Side-chain changes in a minibinder against a Bacillus DUF5412 protein

The target was a DUF5412 family protein from Bacillus, or possibly one domain of it. Its site combined a largely helical stretch, rich in both hydrophobic and charged side chains, with neighbouring loops and strands.

Target sequence: MFSLQGVPKGELIQTVKSPDGKYLIKTYFHNAGSLSADAVRGELVNLNTDSAENIYWNYPDADPYIEWVNKDSVRIGDQTLDISKKETYDWRDDDNHIKEMPKQFIK

The starting design was an 89-residue minibinder: SSASKSKFSLGKLSKEILEELISRAKEAAKLEGEERDKAAKEIAEALAKYGEDAFEQIIELILNASDEDKFFYNDVLYLSIMAYKALNQ

A model of the two together, with the target as the first chain:
Amino acid sequence: MFSLQGVPKGELIQTVKSPDGKYLIKTYFHNAGSLSADAVRGELVNLNTDSAENIYWNYPDADPYIEWVNKDSVRIGDQTLDISKKETYDWRDDDNHIKEMPKQFIK
Amino acid sequence: SSASKSKFSLGKLSKEILEELISRAKEAAKLEGEERDKAAKEIAEALAKYGEDAFEQIIELILNASDEDKFFYNDVLYLSIMAYKALNQ
């Protein structure tokens, strides 16, 4: 489920405008305390409609690089998303990420 | 090897407790809202005591789960890893 119902707003850490000026990527840092990961939520804002939708949810994450590849594609961390195709990333769908989690966080 | 003669009596009980915790996770996946989040946290903290044995079983649970249930089990795995780290460092 890519809905993040009940998640606090988070702390805005970066805003990056698209090359054609139509969109913003806003990234938010989410800290849930000592027993939970830090996470990053990426929000796509359409500046013409003022609509916003989540397109990136990664756990653990703190400060991914953001780079627009062209007018329609943005790189957020290791993910390149084509917003014209409504592509999104949610780590919970990424089986390889899940399999490697213990190894990455335990020694 | 770690073959001291005094430690072989605990493995079967630990496996039974671990299996019960995995069963509780399957039941908790059907919950919603704060109740679900609370259950994930409680189960993950208990699982963390079993370290890699727990992680292996949760990963298998995730990989065999429906898309709907994967999100809950992923949260349990992550919380277990973080709780395990807190216990050891």

Every structure and outcome described here was computed, and none was measured.

The binder met the target through its third and fourth helices. On helix 3, Phe55, Ile59, Ile62 and Leu63 lay along target Asp95, Ile98, Lys99, Pro102 and Ile106. On helix 4, Asn74 touched target Trp91, while Tyr78, Ile81, Met82 and Lys85 gathered around target Phe105. Each trial was made from, and compared with, the best design so far, called the template.

Trial 1 changed binder Asp75 to Glu, Leu77 to Asn and Ala83 to Met, and was predicted to destabilize the complex severely. None of these helix 4 residues had touched the target consistently, and the variant could not be placed reliably, so the contacts did not explain the result.

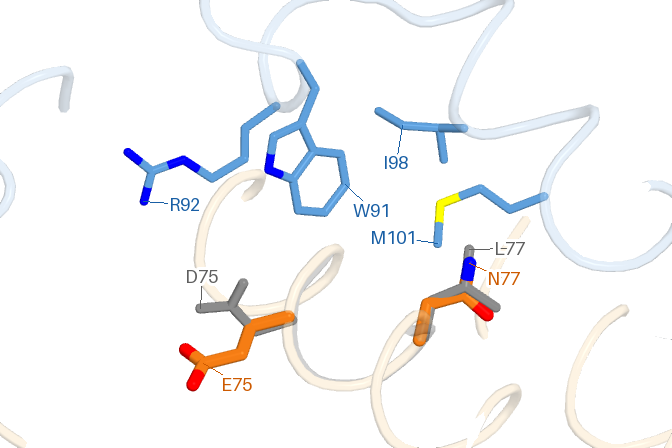
Leu77 to Asn and Asp75 to Glu, overlaid on the template's pose near target Trp91, Arg92, Ile98 and Met101, with old side chains gray, new ones orange and target residues blue. Dashes in these pictures mark polar contacts in a single prediction; some don't hold up in repeat predictions, and the text doesn't count them.

Trial 2, Phe55 to Asn with Leu63 to Gln, ranked far lower. On helix 3, Phe55 had rested against target Pro102 and Ile106, and Leu63 against target Asp95 and Lys99. Replacing both with polar amides probably removed useful nonpolar packing, although their separate effects were unknown.

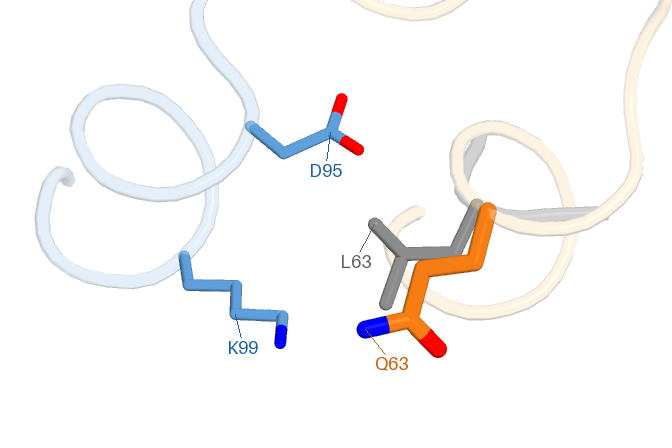
Leu63 to Gln, overlaid on the template's pose beside target Asp95 and Lys99.

In trial 3, Asn74 to Met, Asp75 to Glu and Tyr84 to Arg, all on helix 4, were together predicted to be beneficial. Where Asn74 had reached only target Trp91, Met74 also met Tyr59, Ile98 and Met101. A flexible, nonpolar side chain suits such a hydrophobic cluster, though its contribution was not isolated. Glu75 only grazed target Ala32, Ser36 and Tyr59, and Arg84 kept the contact with target Ile106. All three changes entered the template.

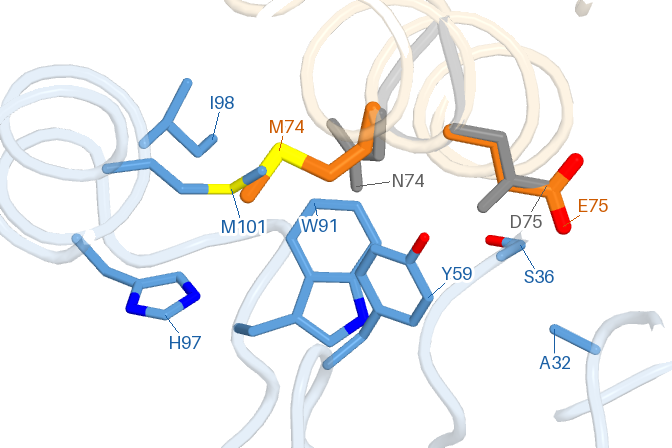
Asn74 to Met and Asp75 to Glu near target Ser36, Tyr59, Trp91, Ile98 and Met101, with the old binder overlaid on the new pose.

Trial 4 changed Phe55 to Ile and Ile81 to Leu, a pair predicted to be neutral. Both positions lost target Ile106, but Ile55 still met target Pro102, and Leu81 still met target Met101, Pro102 and Phe105. Elsewhere, the backbone of binder Asp67 gained a hydrogen bond to target Arg92, Glu75 settled against target Ser36, and Leu63 lost target Lys99. Gains and losses apparently balanced when both side chains stayed hydrophobic. The template was left as it was.

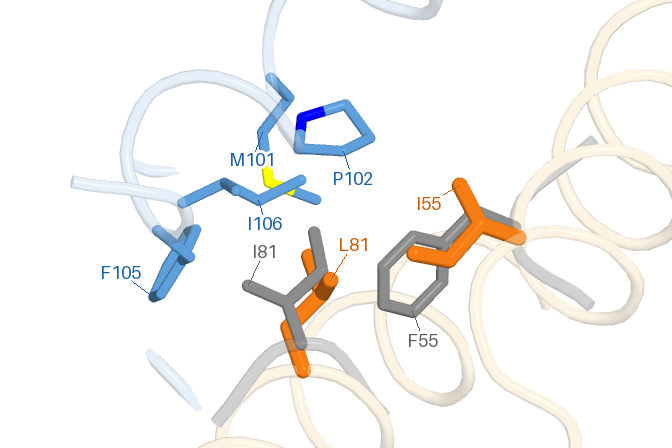
Ile81 to Leu and Phe55 to Ile beside target Met101, Pro102, Phe105 and Ile106.

With Leu63 to Phe and Phe71 to Ala in trial 5, the modelled interface deteriorated sharply. In the template, Phe71 on helix 4 lay against target Ala32, Trp57, Tyr59 and Trp91, a largely aromatic surface that a methyl group could hardly cover. Leu63 fitted against target Asp95, Ile98 and Lys99, where a rigid ring may have been too bulky.

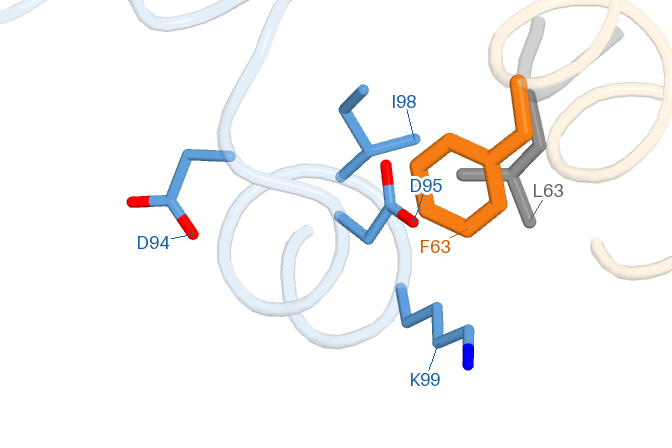
Leu63 to Phe, overlaid on the template's pose near target Asp95, Ile98 and Lys99.

Trial 6 combined Phe71 to Val with Tyr78 to Phe and was predicted to be highly damaging. Valine probably fell short of the aromatic surface that Phe71 had covered. Tyr78 had contacted target Ser36, Ala37, Met101 and Phe105, and phenylalanine kept its ring, but any cost of losing the hydroxyl could not be separated from the other change.

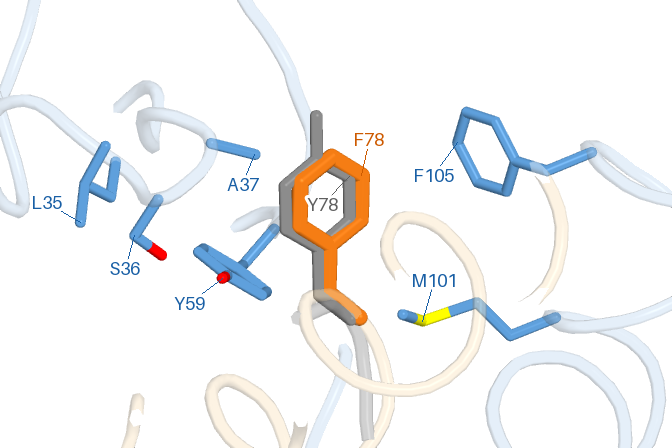
Tyr78 to Phe, overlaid on the template's pose near target Ser36, Ala37, Met101 and Phe105.

Lys70 to Trp and Lys85 to Leu, in trial 7, ranked far below the template. On helix 4, Lys70 had leaned on target Arg92 and hydrogen-bonded to its backbone, while Lys85 had lain against target Phe105 and Ile106. Lysine offers a slender hydrocarbon stem with a charged, hydrogen-bonding tip, a combination that one or both positions may have needed.

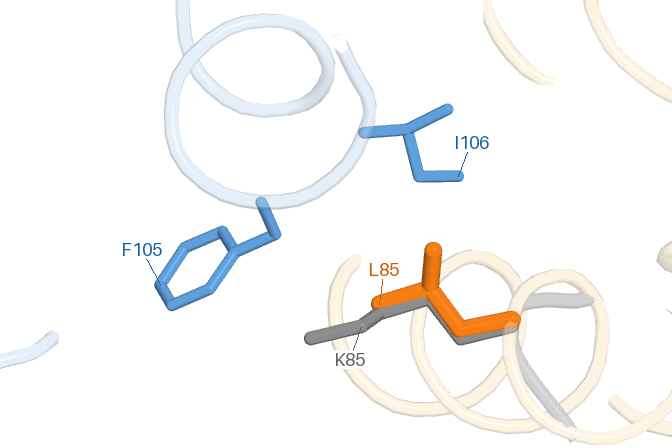
Lys85 to Leu, overlaid on the template's pose beside target Phe105 and Ile106.

Trial 8 changed Lys41 to Val, Leu63 to Gln and Tyr78 to Gly, and was predicted to be strongly deleterious. Lys41 on helix 2 had touched target Leu35, and glutamine again put a polar group where Leu63 had packed. Glycine removed the entire ring that had met target Met101 and Phe105, and it also tends to weaken helices. Any of these could have contributed.

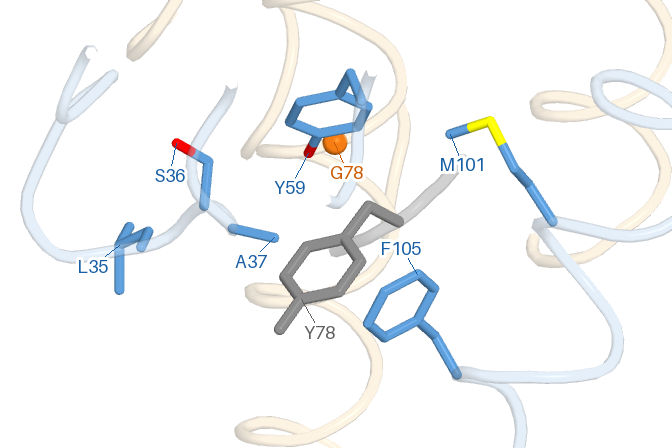
Tyr78 to Gly near target Ser36, Ala37, Met101 and Phe105.

In trial 9, Tyr78 to Thr and Ile81 to Glu were predicted to destabilize the complex greatly. Ile81 had sat among target Met101, Pro102, Phe105 and Ile106, nonpolar surroundings in which a carboxylate would probably be costly to bury. Threonine, meanwhile, offered much less surface than the Tyr78 ring.

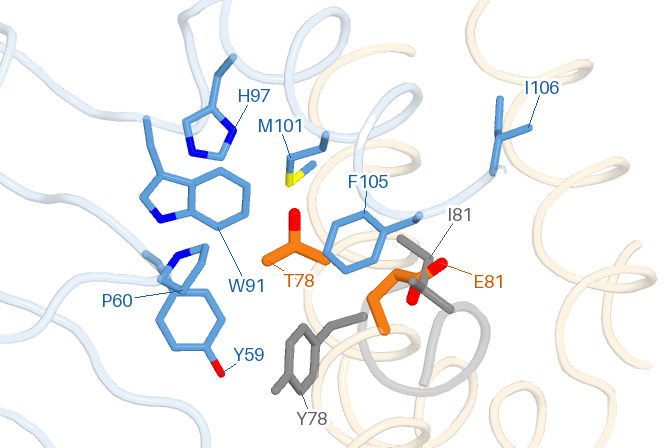
Tyr78 to Thr and Ile81 to Glu near target Tyr59, Met101, Phe105 and Ile106.

Trial 10, comprising Phe55 to Leu, Lys70 to Arg and Ile81 to Val, ranked much lower. Each change preserved the character of its side chain. Shrinking two residues that shared target Pro102 and Ile106 may have loosened the packing, or arginine may have fitted poorly beside target Arg92. With no dependable pose for the variant, the cause remained open.

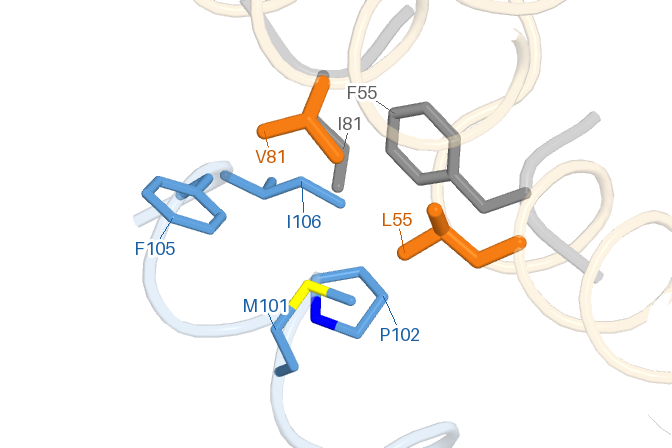
Ile81 to Val and Phe55 to Leu beside target Met101, Pro102, Phe105 and Ile106.

When trial 11 changed Leu63 to Phe and Asp67 to Ser, the modelled interface deteriorated markedly. Asp67 on helix 4 had touched target Arg92 while lying near the like charge of target Asp93. Serine should have eased that repulsion, so suspicion fell on crowding by Phe63 near target Ile98 and Lys99, as in trial 5, although neither trial tested it alone.

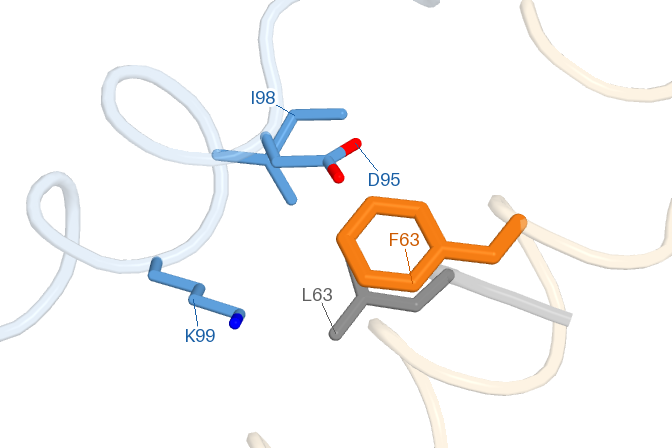
Leu63 to Phe beside target Asp95, Ile98 and Lys99.

Trial 12 introduced Phe55 to Ile, Ile62 to Phe and Phe71 to Ile, which were predicted to be very damaging. Ile55 had been tolerated in trial 4, making the other two likelier causes. A ring in place of Ile62 may have crowded its partner, target Ile98, while Ile71 lacked a flat face to offer target Trp57, Tyr59 and Trp91.

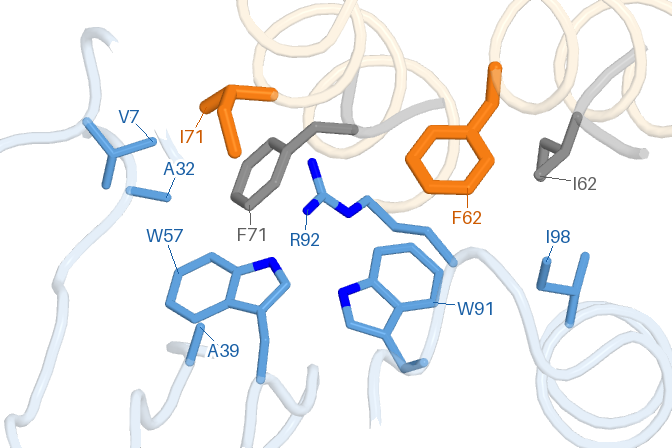
Phe71 to Ile and Ile62 to Phe near target Ala32, Trp57, Trp91 and Ile98.

Trial 13 changed Ile59 to Gln and Asp67 to Lys, and was predicted to stabilize the complex greatly. Ile59 had simply rested on target Lys99 and Pro102, whereas Gln59 kept the proline contact and hydrogen-bonded to the backbone of target Ile98 and Lys99. Lys67 replaced the repulsion from target Asp93 with salt bridges to both Asp90 and Asp93, though it lay against the positively charged target Arg92. Binder Lys70, Met74 and Glu75 also gained contacts with target Trp91, Pro60 and Ser36, respectively. Better polar pairing probably explained the gain, but neither change could be credited alone. Both were carried forward.

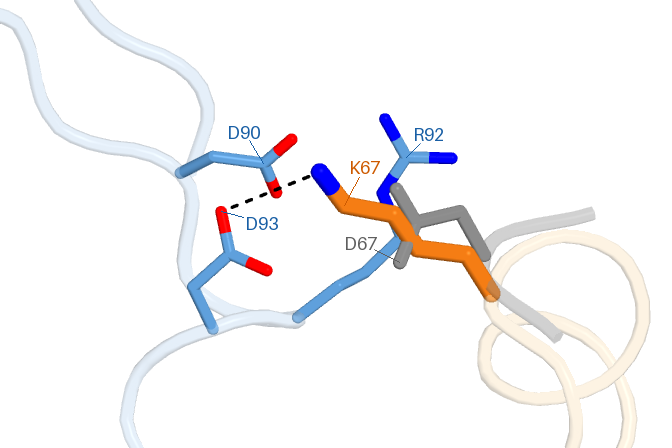
Asp67 to Lys beside target Asp90, Arg92 and Asp93.

Lys67 to Leu and Met74 to Phe, in trial 14, ranked far lower than the new template. Leucine could not form the salt bridges to target Asp90 and Asp93. Phenylalanine, although hydrophobic, may have been too rigid for the space that Met74 occupied among target Tyr59, Pro60, Trp91, Ile98 and Met101.

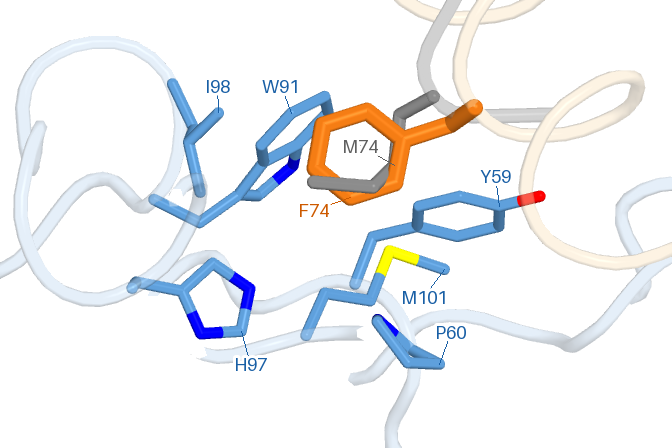
Met74 to Phe among target Tyr59, Pro60, Trp91, Ile98 and Met101.

In trial 15, Phe55 to Ile, Gln59 to Met and Ile62 to Arg were predicted to be severely deleterious. Phe55 by then only brushed target Ile106, so its replacement probably mattered least. Methionine could not donate the hydrogen bonds that Gln59 had made to the target backbone, and arginine brought a charge to a nonpolar contact with target Ile98.

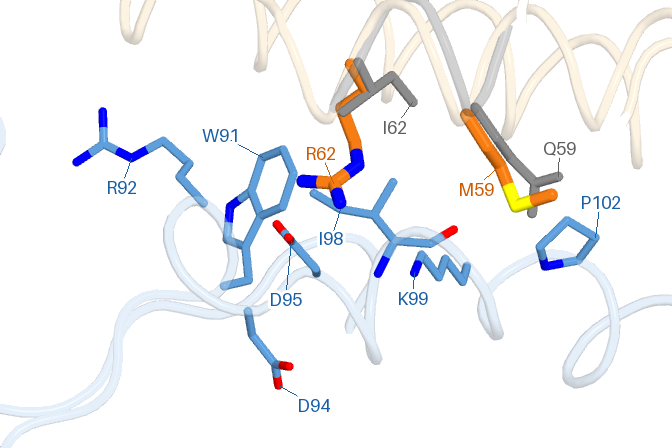
Gln59 to Met and Ile62 to Arg, overlaid on the template's pose near target Ile98, Lys99 and Pro102.

With Arg84 to Tyr and Lys85 to Arg in trial 16, the modelled interface improved. Arg84 had no lasting target contact in the template, whereas the restored tyrosine lay against target Ile106, which binder Ile81 also regained. Arg85 kept the hydrogen bond that Lys85 had made to the backbone of target Phe105. Fuller packing around target Ile106 was a plausible reason, and both changes were kept.

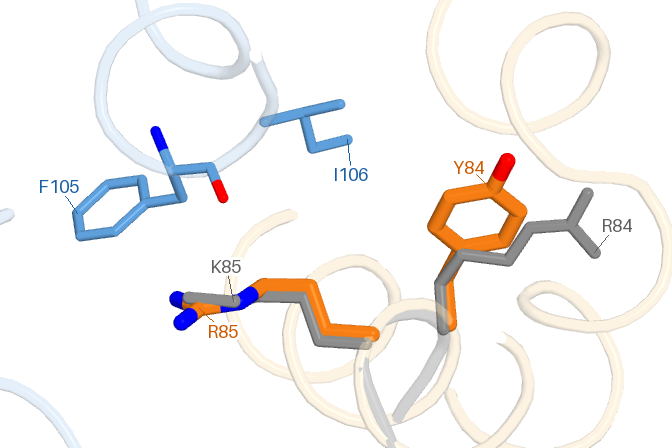
Lys85 to Arg and Arg84 to Tyr beside target Phe105 and Ile106.

This design was the best overall, ranking far higher than the start, with a confidently predicted interface. Its net changes were Ile59 to Gln, Asp67 to Lys, Asn74 to Met, Asp75 to Glu and Lys85 to Arg.

Final sequence: SSASKSKFSLGKLSKEILEELISRAKEAAKLEGEERDKAAKEIAEALAKYGEDAFEQIQELILNASKEDKFFYMEVLYLSIMAYRALNQ

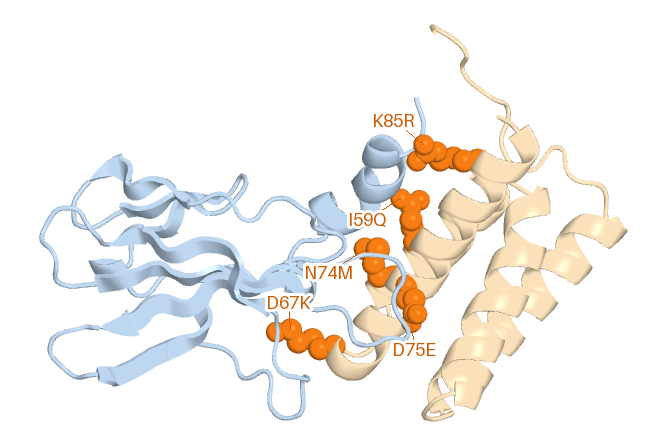
The whole final complex, with the target pale blue, the binder pale orange and side chains that differ from the start as orange spheres.

The predictions favored a binder with a closely fitted hydrophobic face. On helix 4, this meant an aromatic ring at 71 against target Trp57, Tyr59 and Trp91, a flexible methionine at 74, and tyrosines at 78 and 84 with isoleucine or leucine at 81, covering target Met101, Pro102, Phe105 and Ile106. On helix 3, it meant a hydrophobic residue at 55 and aliphatic ones at 62 and 63. Around that face, they favored a positive charge at 67 for target Asp90 and Asp93, lysine at 70, and hydrogen-bond donors at 59 and 85 for the target backbone. They disfavored designs with smaller, nonaromatic residues at 71 or 78, rings at 62, 63 or 74, or polar groups at 62, 63 or 81, although each of these was tried only alongside other changes.